# Mutations in a minibinder designed against a bacterial DNA polymerase beta

The target was a bacterial protein annotated as DNA polymerase beta, possibly a single domain of it.

Target sequence: MVADSIGIKAKYDQEVPVYPDQKTLEEICRKVVETAHPLRIILFGSAARGEMHQDSDVDILVLIPEGTHRLHTAMDLHQAMLDVNAEVAVDFVVAWPSQLEKHGASPYLIYRDVLREGMELYNAAA

Starting minibinder, 65 residues: MFPSEEEIKFFVRQLYLIGNKDPLAFLEFLGEQGIDPKKMSPEEKKAYVDLFNRYFEEFKRERRR

Co-folded model of the target and the binder:
Amino acid sequence: MVADSIGIKAKYDQEVPVYPDQKTLEEICRKVVETAHPLRIILFGSAARGEMHQDSDVDILVLIPEGTHRLHTAMDLHQAMLDVNAEVAVDFVVAWPSQLEKHGASPYLIYRDVLREGMELYNAAA
Amino acid sequence: MFPSEEEIKFFVRQLYLIGNKDPLAFLEFLGEQGIDPKKMSPEEKKAYVDLFNRYFEEFKRERRR
């Protein structure tokens, strides 16, 4: 094994790529819980993979009880986020648990990504 | 029960974020919101599909910058 990584360590210590910090995620989650009373909140996409850059949105799936009005919930979350001073754009996908189940195998939809690499931020049952 | 343009734009954004490009999925989602596609005239369906495609392209440009 070659031990040439010392220079790499020095460069790595400077700054990490832009991504939401823990306090920002906590504020987002608190606002979502207050607004939508979700079953679960799941981070997905580049933020969940640790691959965020300055132009990346924070992608969040918000699971709500089956039959709850998804469109109205998404609009309420949009309004609620106006009060949150997040330095990144946040995109919400509002879904029912049945949508995850029905579409979780589709390579064309984000539900598979959520199931494979999503990070659960909140669970009402926990 | 009739959605405003703002509500339609948010629905299209939901489909955009999900990755679903199919206008039929949009019409089915309207059905889930109480707007039955079976009761729409061909002209109403076309208007909704045109709005779907227009907003979808708008979001696509915004996401890429």
């Amino acid at each position: 094994m070659v031990a040439d990584s010392i220079g790499i360590k020095a460069k790595y210590d400077q700054e990490v790529p832009v991504y939401p910090d823990q306090k920002t995620l906590e504020e987002i989650c608190r606002k979502v819980v207050e607004t939508a009373h979700p079953l679960r909140i799941i981070l997905f996409g580049s933020a969940a993979r640790g691959e965020m850059h300055q132009d990346s949105d924070v992608d969040i799936l918000v699971l709500i009880p089956e039959g709850t009005h998804r469109l109205h919930t998404a609009m309420d979350l949009h309004q609620a986020m106006l009060d949150v001073n997040a330095e990144v754009a946040v995109d919400f996908v509002v879904a029912w648990p049945s949508q995850l189940e029905k579409h979780g195998a589709s390579p064309y939809l984000i539900y598979r990504d959520v199931l494979r690499e999503g990070m659960e931020l909140y669970n009402a049952a926990a | 029960m009739f959605p405003s343009e703002e509500e339609i734009k948010f629905f299209v954004r939901q489909l955009y974020l999900i990755g679903n490009k199919d206008p039929l999925a949009f019409l089915e989602f309207l059905g889930e919101q109480g707007i039955d596609p079976k009761k729409m005239s061909p002209e109403e369906k076309k208007a909704y599909v045109d709005l779907f495609n227009r907003y979808f392209e708008e979001f696509k440009r915004e996401r890429r910058r």

The site on the target comprised a helix bearing R70 to H78, strand residues D59 and D91 to V94, and nearby loop and helical residues, including W96 and Y108 to Y111. Every structure and binding outcome described here was computed, and nothing was measured.

## 1. I18A

Binder I18, in helix 1, was shortened to alanine. The starting design had no reliably predicted position on the target, so I18 had no assignable contacts. By the model, the mutant was less likely to bind. It could not be placed either, leaving the decline unexplained, and the starting design was kept.

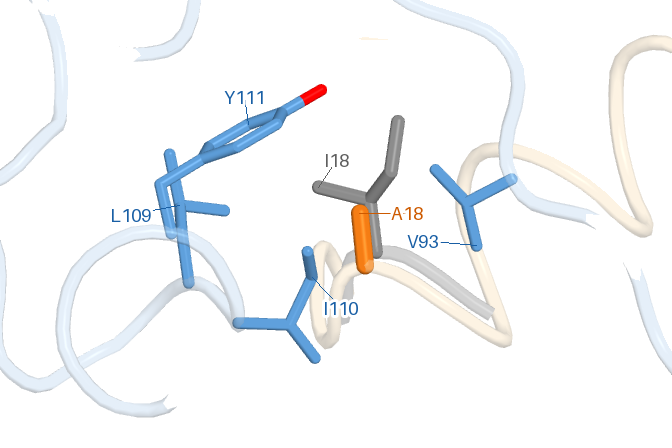
Binder mutation I18A, with the old side chain in gray, the new one in orange and target L109, I110, Y111 and V93 in blue. Dashes in these pictures mark polar contacts in a single prediction; the text counts only contacts that most of the models share.

## 2. F11M

In the same unplaced starting design, F11 of helix 1 became methionine. The model rated this mutant far more likely to bind, and it became the best design so far. The binder now docked in a defined way, with M11 against target L71. A flexible methionine probably fitted where a rigid ring could not.

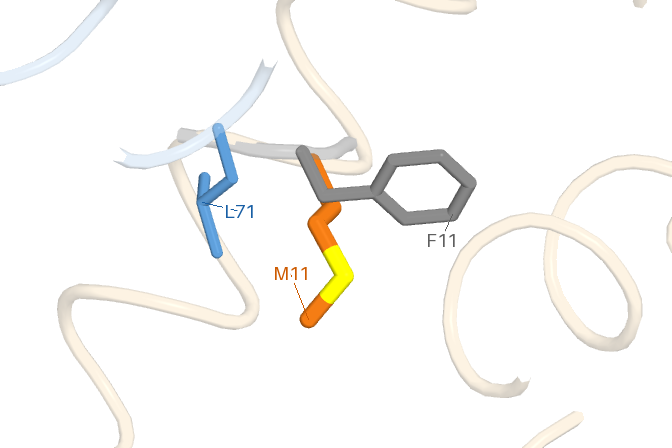
F11M beside target L71.

## 3. E32I and R65K

Binder E32, in helix 2, had formed a salt bridge with target R70 and rested against W96, while the terminal R65 only grazed target D55. With isoleucine and lysine in their places, predicted binding was far less likely, and both mutations were dropped. No dependable docking remained. Loss of the salt bridge seemed the likelier cause, although the mutations were not separated.

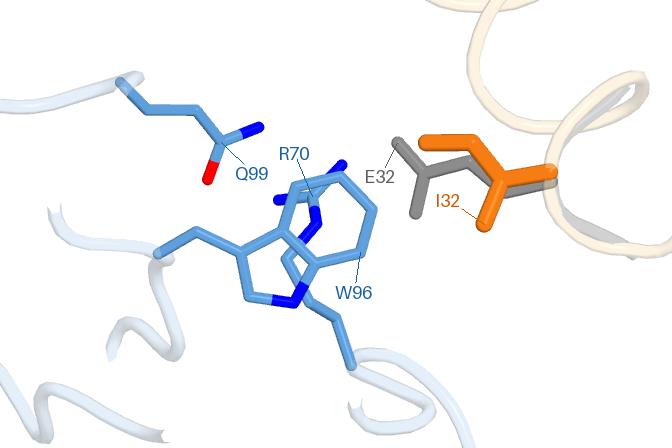
E32I, overlaid on the earlier design's pose, with target R70, W96 and Q99.

## 4. Q14F

Phenylalanine replaced Q14, a helix 1 residue that had hydrogen-bonded to the backbone of target F92 and V94. The mutant was far less likely to bind, by the model, and was discarded. It had no well-defined position on the target. A phenyl ring cannot satisfy backbone polar groups as an amide can, and its bulk may also have crowded the strand.

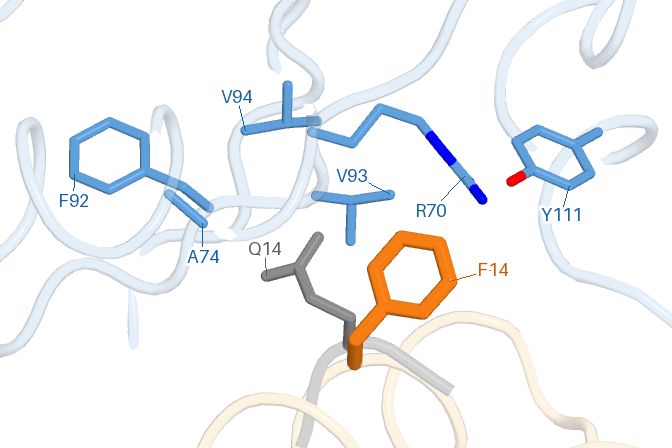
Q14F among target R70, A74, F92, V93, V94 and Y111.

## 5. Q33P

Binder Q33, in helix 2, had hydrogen-bonded to target H69 and leaned on L71. Changing it to proline made binding far less likely in the model, so glutamine stayed. P33 touched H69 without the hydrogen bond, and binder N20 left target L109. Binder E32 gained packing against target R70 and a hydrogen bond to its backbone, which did not compensate. Proline may have distorted the helix as well as removing a polar contact.

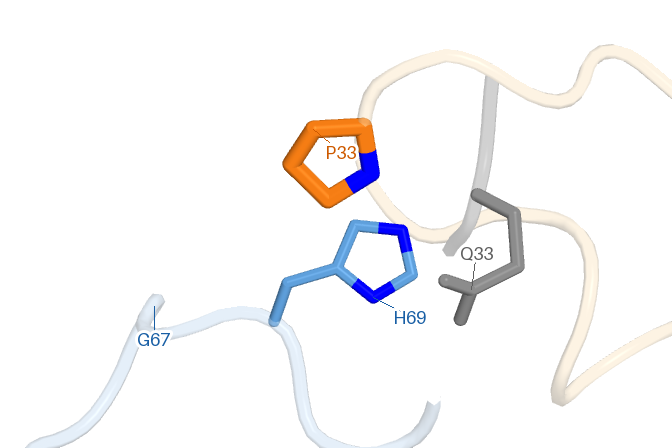
Q33P near target G67 and H69, with the earlier binder overlaid on the new pose.

## 6. E6D

Binder E6, which lay against target M75 from helix 1, was shortened to aspartate. The modelled likelihood of binding was about the same, and the mutation was not adopted. D6 made no persistent contact, suggesting that the original packing contributed little.

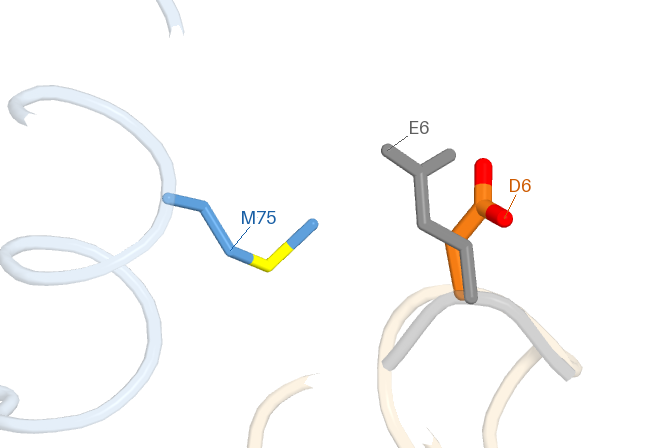
E6D beside target M75.

## 7. F10Y and Q14S

In helix 1, F10, which had touched target M75 and H78, became tyrosine, and Q14, the partner of the target's strand backbone, became serine. The model judged the mutant less likely to bind, and neither mutation was kept. Y10 preserved the ring's contacts, whereas S14 merely brushed target V93. Serine was probably too short to make the hydrogen bonds, though a cost from tyrosine could not be excluded.

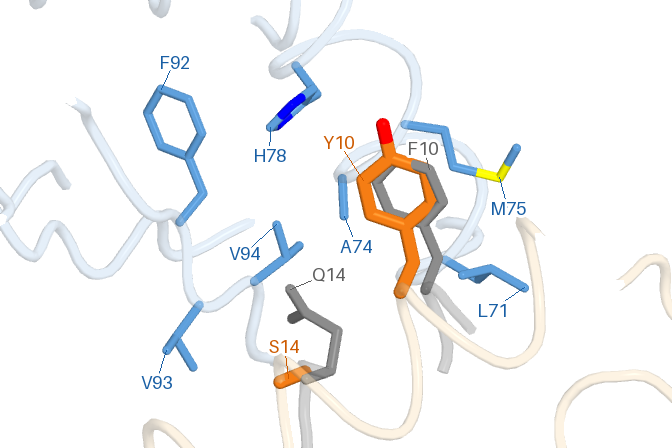
F10Y and Q14S with target M75, H78 and F92 to V94.

## 8. E32D

Aspartate replaced binder E32, the residue paired with target R70 and resting on W96. By the model, binding became far less likely, and glutamate was retained. D32 still formed the salt bridge and lay against R70, but no longer reached W96. Charge alone therefore appeared insufficient, and glutamate's extra methylene probably let it engage both partners.

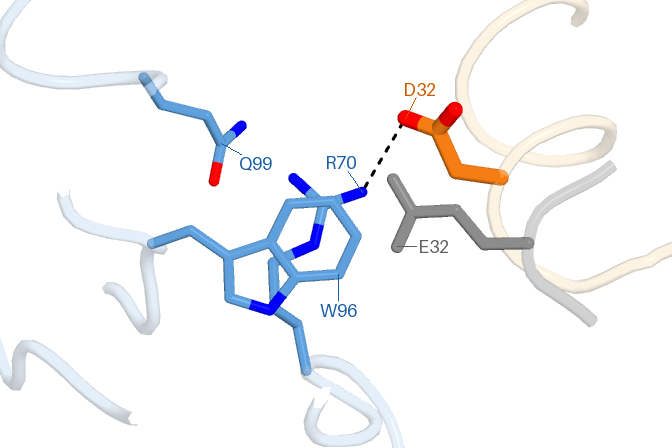
E32D with target R70, W96 and Q99.

## 9. F10L and Q14E

Binder F10, against target M75 and H78, became leucine, while binder Q14, bonded to the backbone of target F92 and V94, became glutamate. This mutant was predicted to be less likely to bind and was set aside. L10 touched target L71 and M75 but not H78, E14 traded the backbone bonds for a salt bridge with target R70, and binder I18 lost target L109. Glutamate lacks the amide's hydrogen-bond donor, a plausible cause, but either mutation could have contributed.

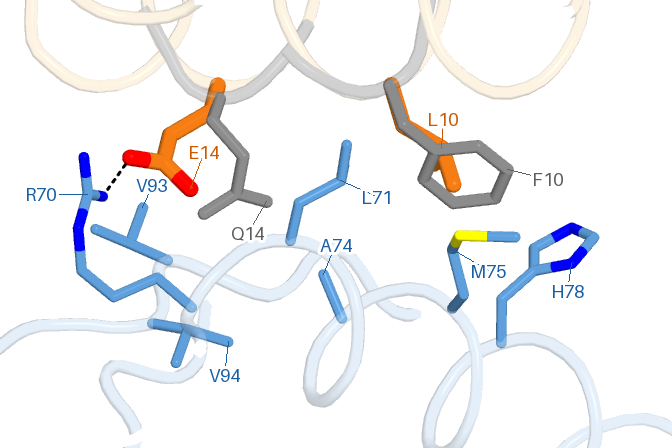
F10L and Q14E with target R70, L71, M75, H78 and V94.

## 10. M11Q and N20S

Glutamine replaced binder M11, which had contacted target L71, and serine replaced the binder's loop residue N20, which had contacted target L109. The model found binding less likely, so the best design so far stood. Q11 still met L71, but S20 scarcely reached L109. Binder I18, F29 and E32 also lost packing against target L109, R70 and W96, respectively. A polar amide beside leucine, a shorter loop side chain, or both may have loosened the interface.

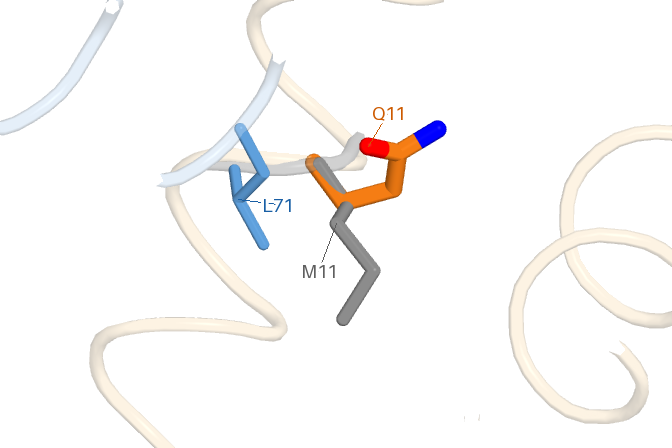
M11Q beside target L71.

## 11. F10P and L17R

Within helix 1, proline replaced F10, the neighbour of target M75 and H78, and arginine replaced L17, which had lain against target D91 and V93. The pair left the binder far less likely to bind in the model and was rejected. The complex could no longer be predicted with confidence. Proline probably disrupted the helix, although the effect of arginine was not isolated.

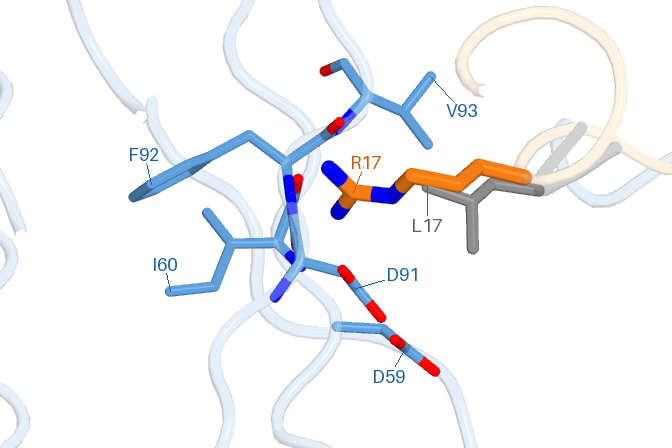
L17R, overlaid on the earlier design's pose, near target D59, D91 and V93.

## 12. R65E

The binder's last residue, R65, in only glancing contact with target D55, was changed to glutamate. The mutant was about as likely to bind, by the model, and arginine remained. E65 had no lasting contact with the target. Tolerance of a charge reversal suggested that this position mattered little.

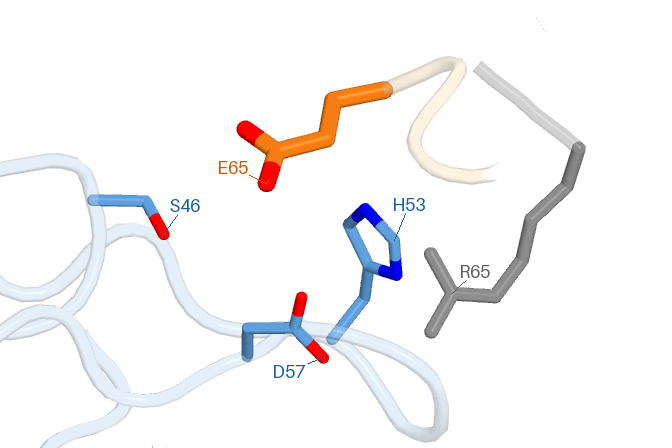
R65E with target S46, H53 and D57, the earlier binder overlaid on the new pose.

## 13. I18A

Alanine replaced binder I18, this time in the design carrying M11. The isoleucine had contacted target V93, L109, I110 and Y111, with a backbone-to-backbone hydrogen bond to I110. By the model the mutant was more likely to bind, and it became the best design so far. A18 kept that hydrogen bond and the Y111 contact. Binder Q14 gained packing against target A74, while binder R63 lost its packing against target D57.

The smaller side chain may have let helix 1 settle more comfortably. The same mutation had been unfavorable in the starting design, so its benefit apparently depended on the docking that came with M11.

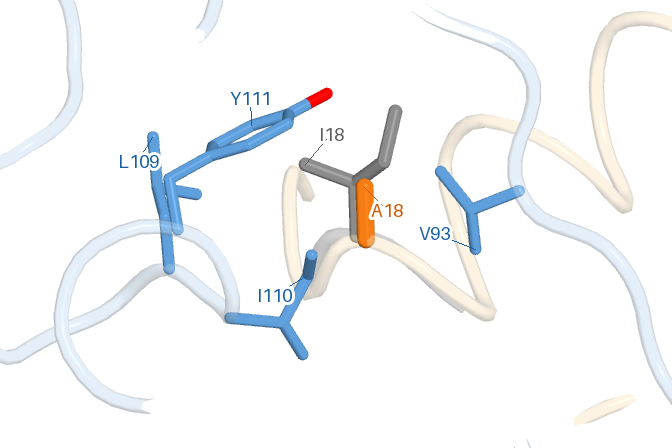
I18A with target V93, L109, I110 and Y111.

## 14. E6K and F10M

Binder E6, against target M75, became lysine, and binder F10, by now touching target A74, M75 and H78, became methionine. Together they made predicted binding more likely, and both were carried forward. K6 kept the M75 contact, M10 added target L71 to the ring's former partners, and binder R63 again lay against target D57. Methionine may have followed the target's helix more closely, but its contribution could not be separated from that of the charge reversal.

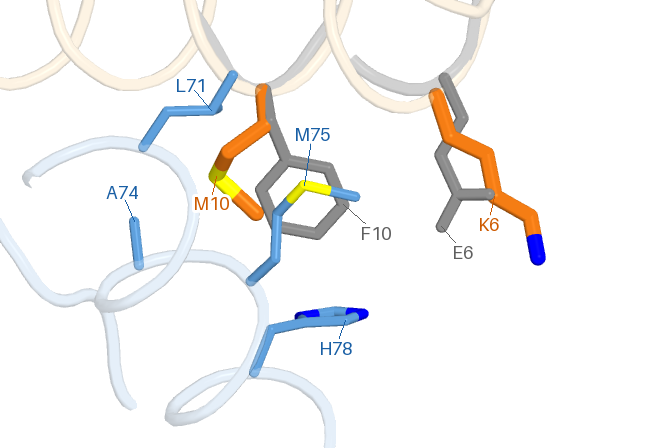
F10M and E6K with target L71, A74, M75 and H78.

## 15. N20K

Binder N20, in the loop after helix 1 and next to target L109, was changed to lysine. The model rated the mutant less likely to bind, and asparagine was kept. K20 reached target H103 and Y111 as well as L109, so the contacts did not explain the decline.

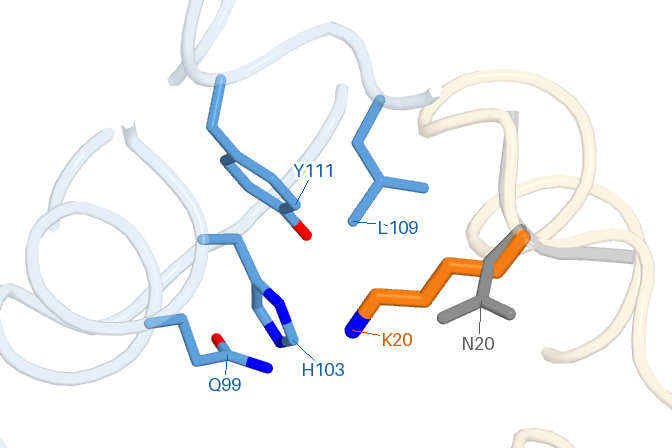
N20K with target Q99, H103, L109 and Y111.

## 16. M10L

Leucine replaced binder M10, which had spanned target L71, A74, M75 and H78. Binding was less likely, by the model, and methionine stayed. L10 missed H78, as it had in mutant 9, and binder Q14 and F29 lost packing against target A74 and L71, respectively. The shorter, branched side chain probably fitted this surface less well despite being similarly hydrophobic.

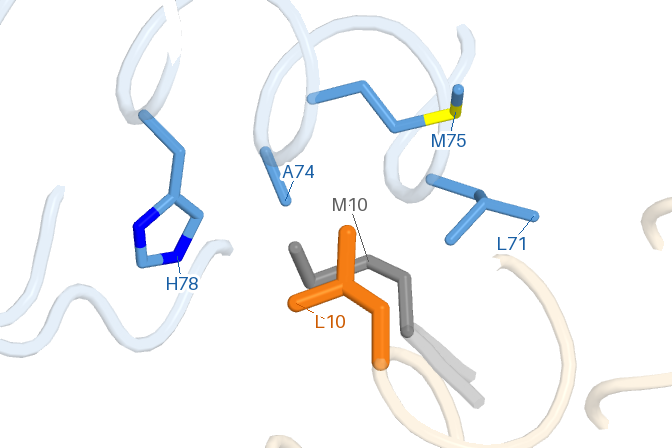
M10L with target L71, A74, M75 and H78.

## 17. A18H

Binder A18, touching target Y111 and backbone-bonded to I110, was enlarged to histidine. The resulting mutant was modelled as far less likely to bind and was not retained. H18 kept both interactions and added contact with target V93 and a hydrogen bond to Y111. These contacts did not account for the drop, but crowding or burial of a polar ring might have, consistent with alanine also surpassing isoleucine once M11 was present.

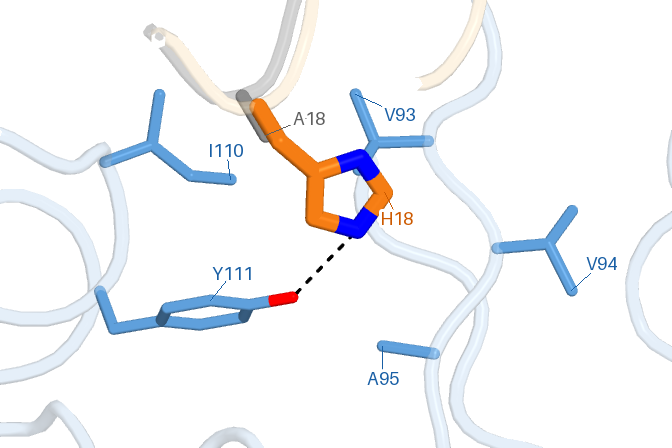
A18H with target V93, I110 and Y111.

## 18. L17F

Binder L17, resting against target D91, became phenylalanine. The predicted likelihood of binding was essentially unchanged, and leucine remained. F17 still touched D91, but binder R13 lost its salt bridge to that residue, and binder R63 lost its packing against target D57 and its salt bridge to D59. These interactions may have been minor, or the larger ring may have offset their loss.

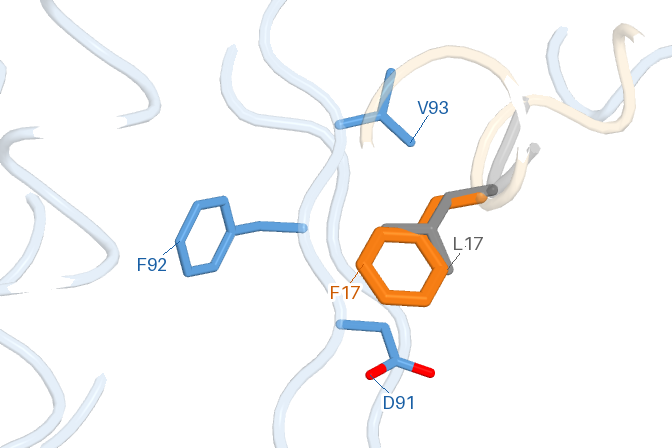
L17F with target D91, F92 and V93.

## 19. R63Q

Glutamine replaced R63 of helix 3, which had lain against target D57 and formed salt bridges with D57, D59 and D91. By the model, the mutant was about as likely to bind, and the best design so far was kept. Q63 made no stable contact. The salt bridges apparently gave little net benefit, perhaps because water competes well for such charged groups.

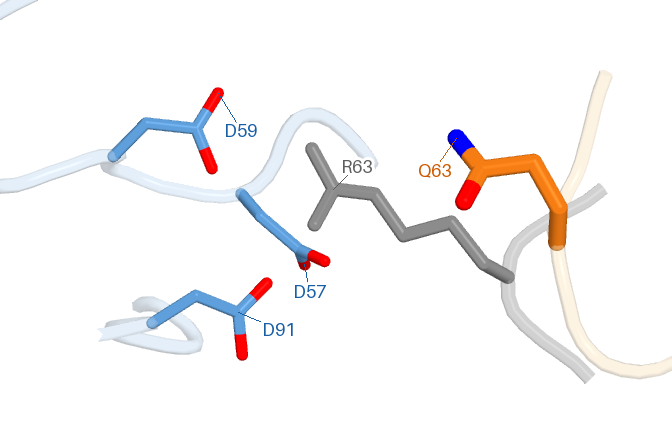
R63Q with target D57, D59 and D91.

## The final design and the target's preferences

The best design overall was mutant 14, carrying E6K, F10M, F11M and I18A. It had a confidently predicted interface and was far more likely to bind, by the model, than the starting design.

Final sequence: MFPSEKEIKMMVRQLYLAGNKDPLAFLEFLGEQGIDPKKMSPEEKKAYVDLFNRYFEEFKRERRR

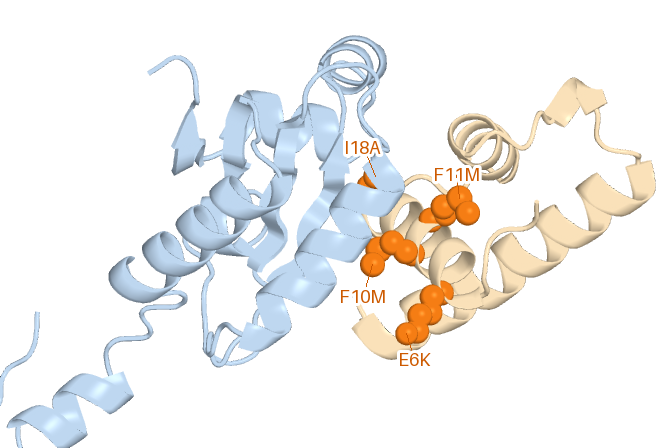
The whole final complex, with the target in pale blue, the binder in pale orange and side chains differing from the start as orange spheres.

The predictions favored flexible hydrophobic side chains against the target's L71 to H78 surface. Methionine surpassed phenylalanine at binder position 11 and leucine at position 10. Once M11 was present, they favored a small residue at position 18, whose backbone bonded to target I110.

They also favored polar side chains of the right reach: binder Q14 for the backbone of target F92 and V94, binder E32 for target R70 and W96, and binder Q33 for target H69, although Q33 was compared only with proline. Binder positions 6, 17, 63 and 65 each tolerated a single substitution, and salt bridges to the target's aspartates appeared dispensable.

The predictions disfavored proline in the interface helices, a ring in place of the amide at binder position 14, a shorter acid at 32, histidine at 18 and lysine at 20. The last two added contacts yet lowered the predicted likelihood of binding, suggesting that a side chain's fit mattered more than how much of the target it touched.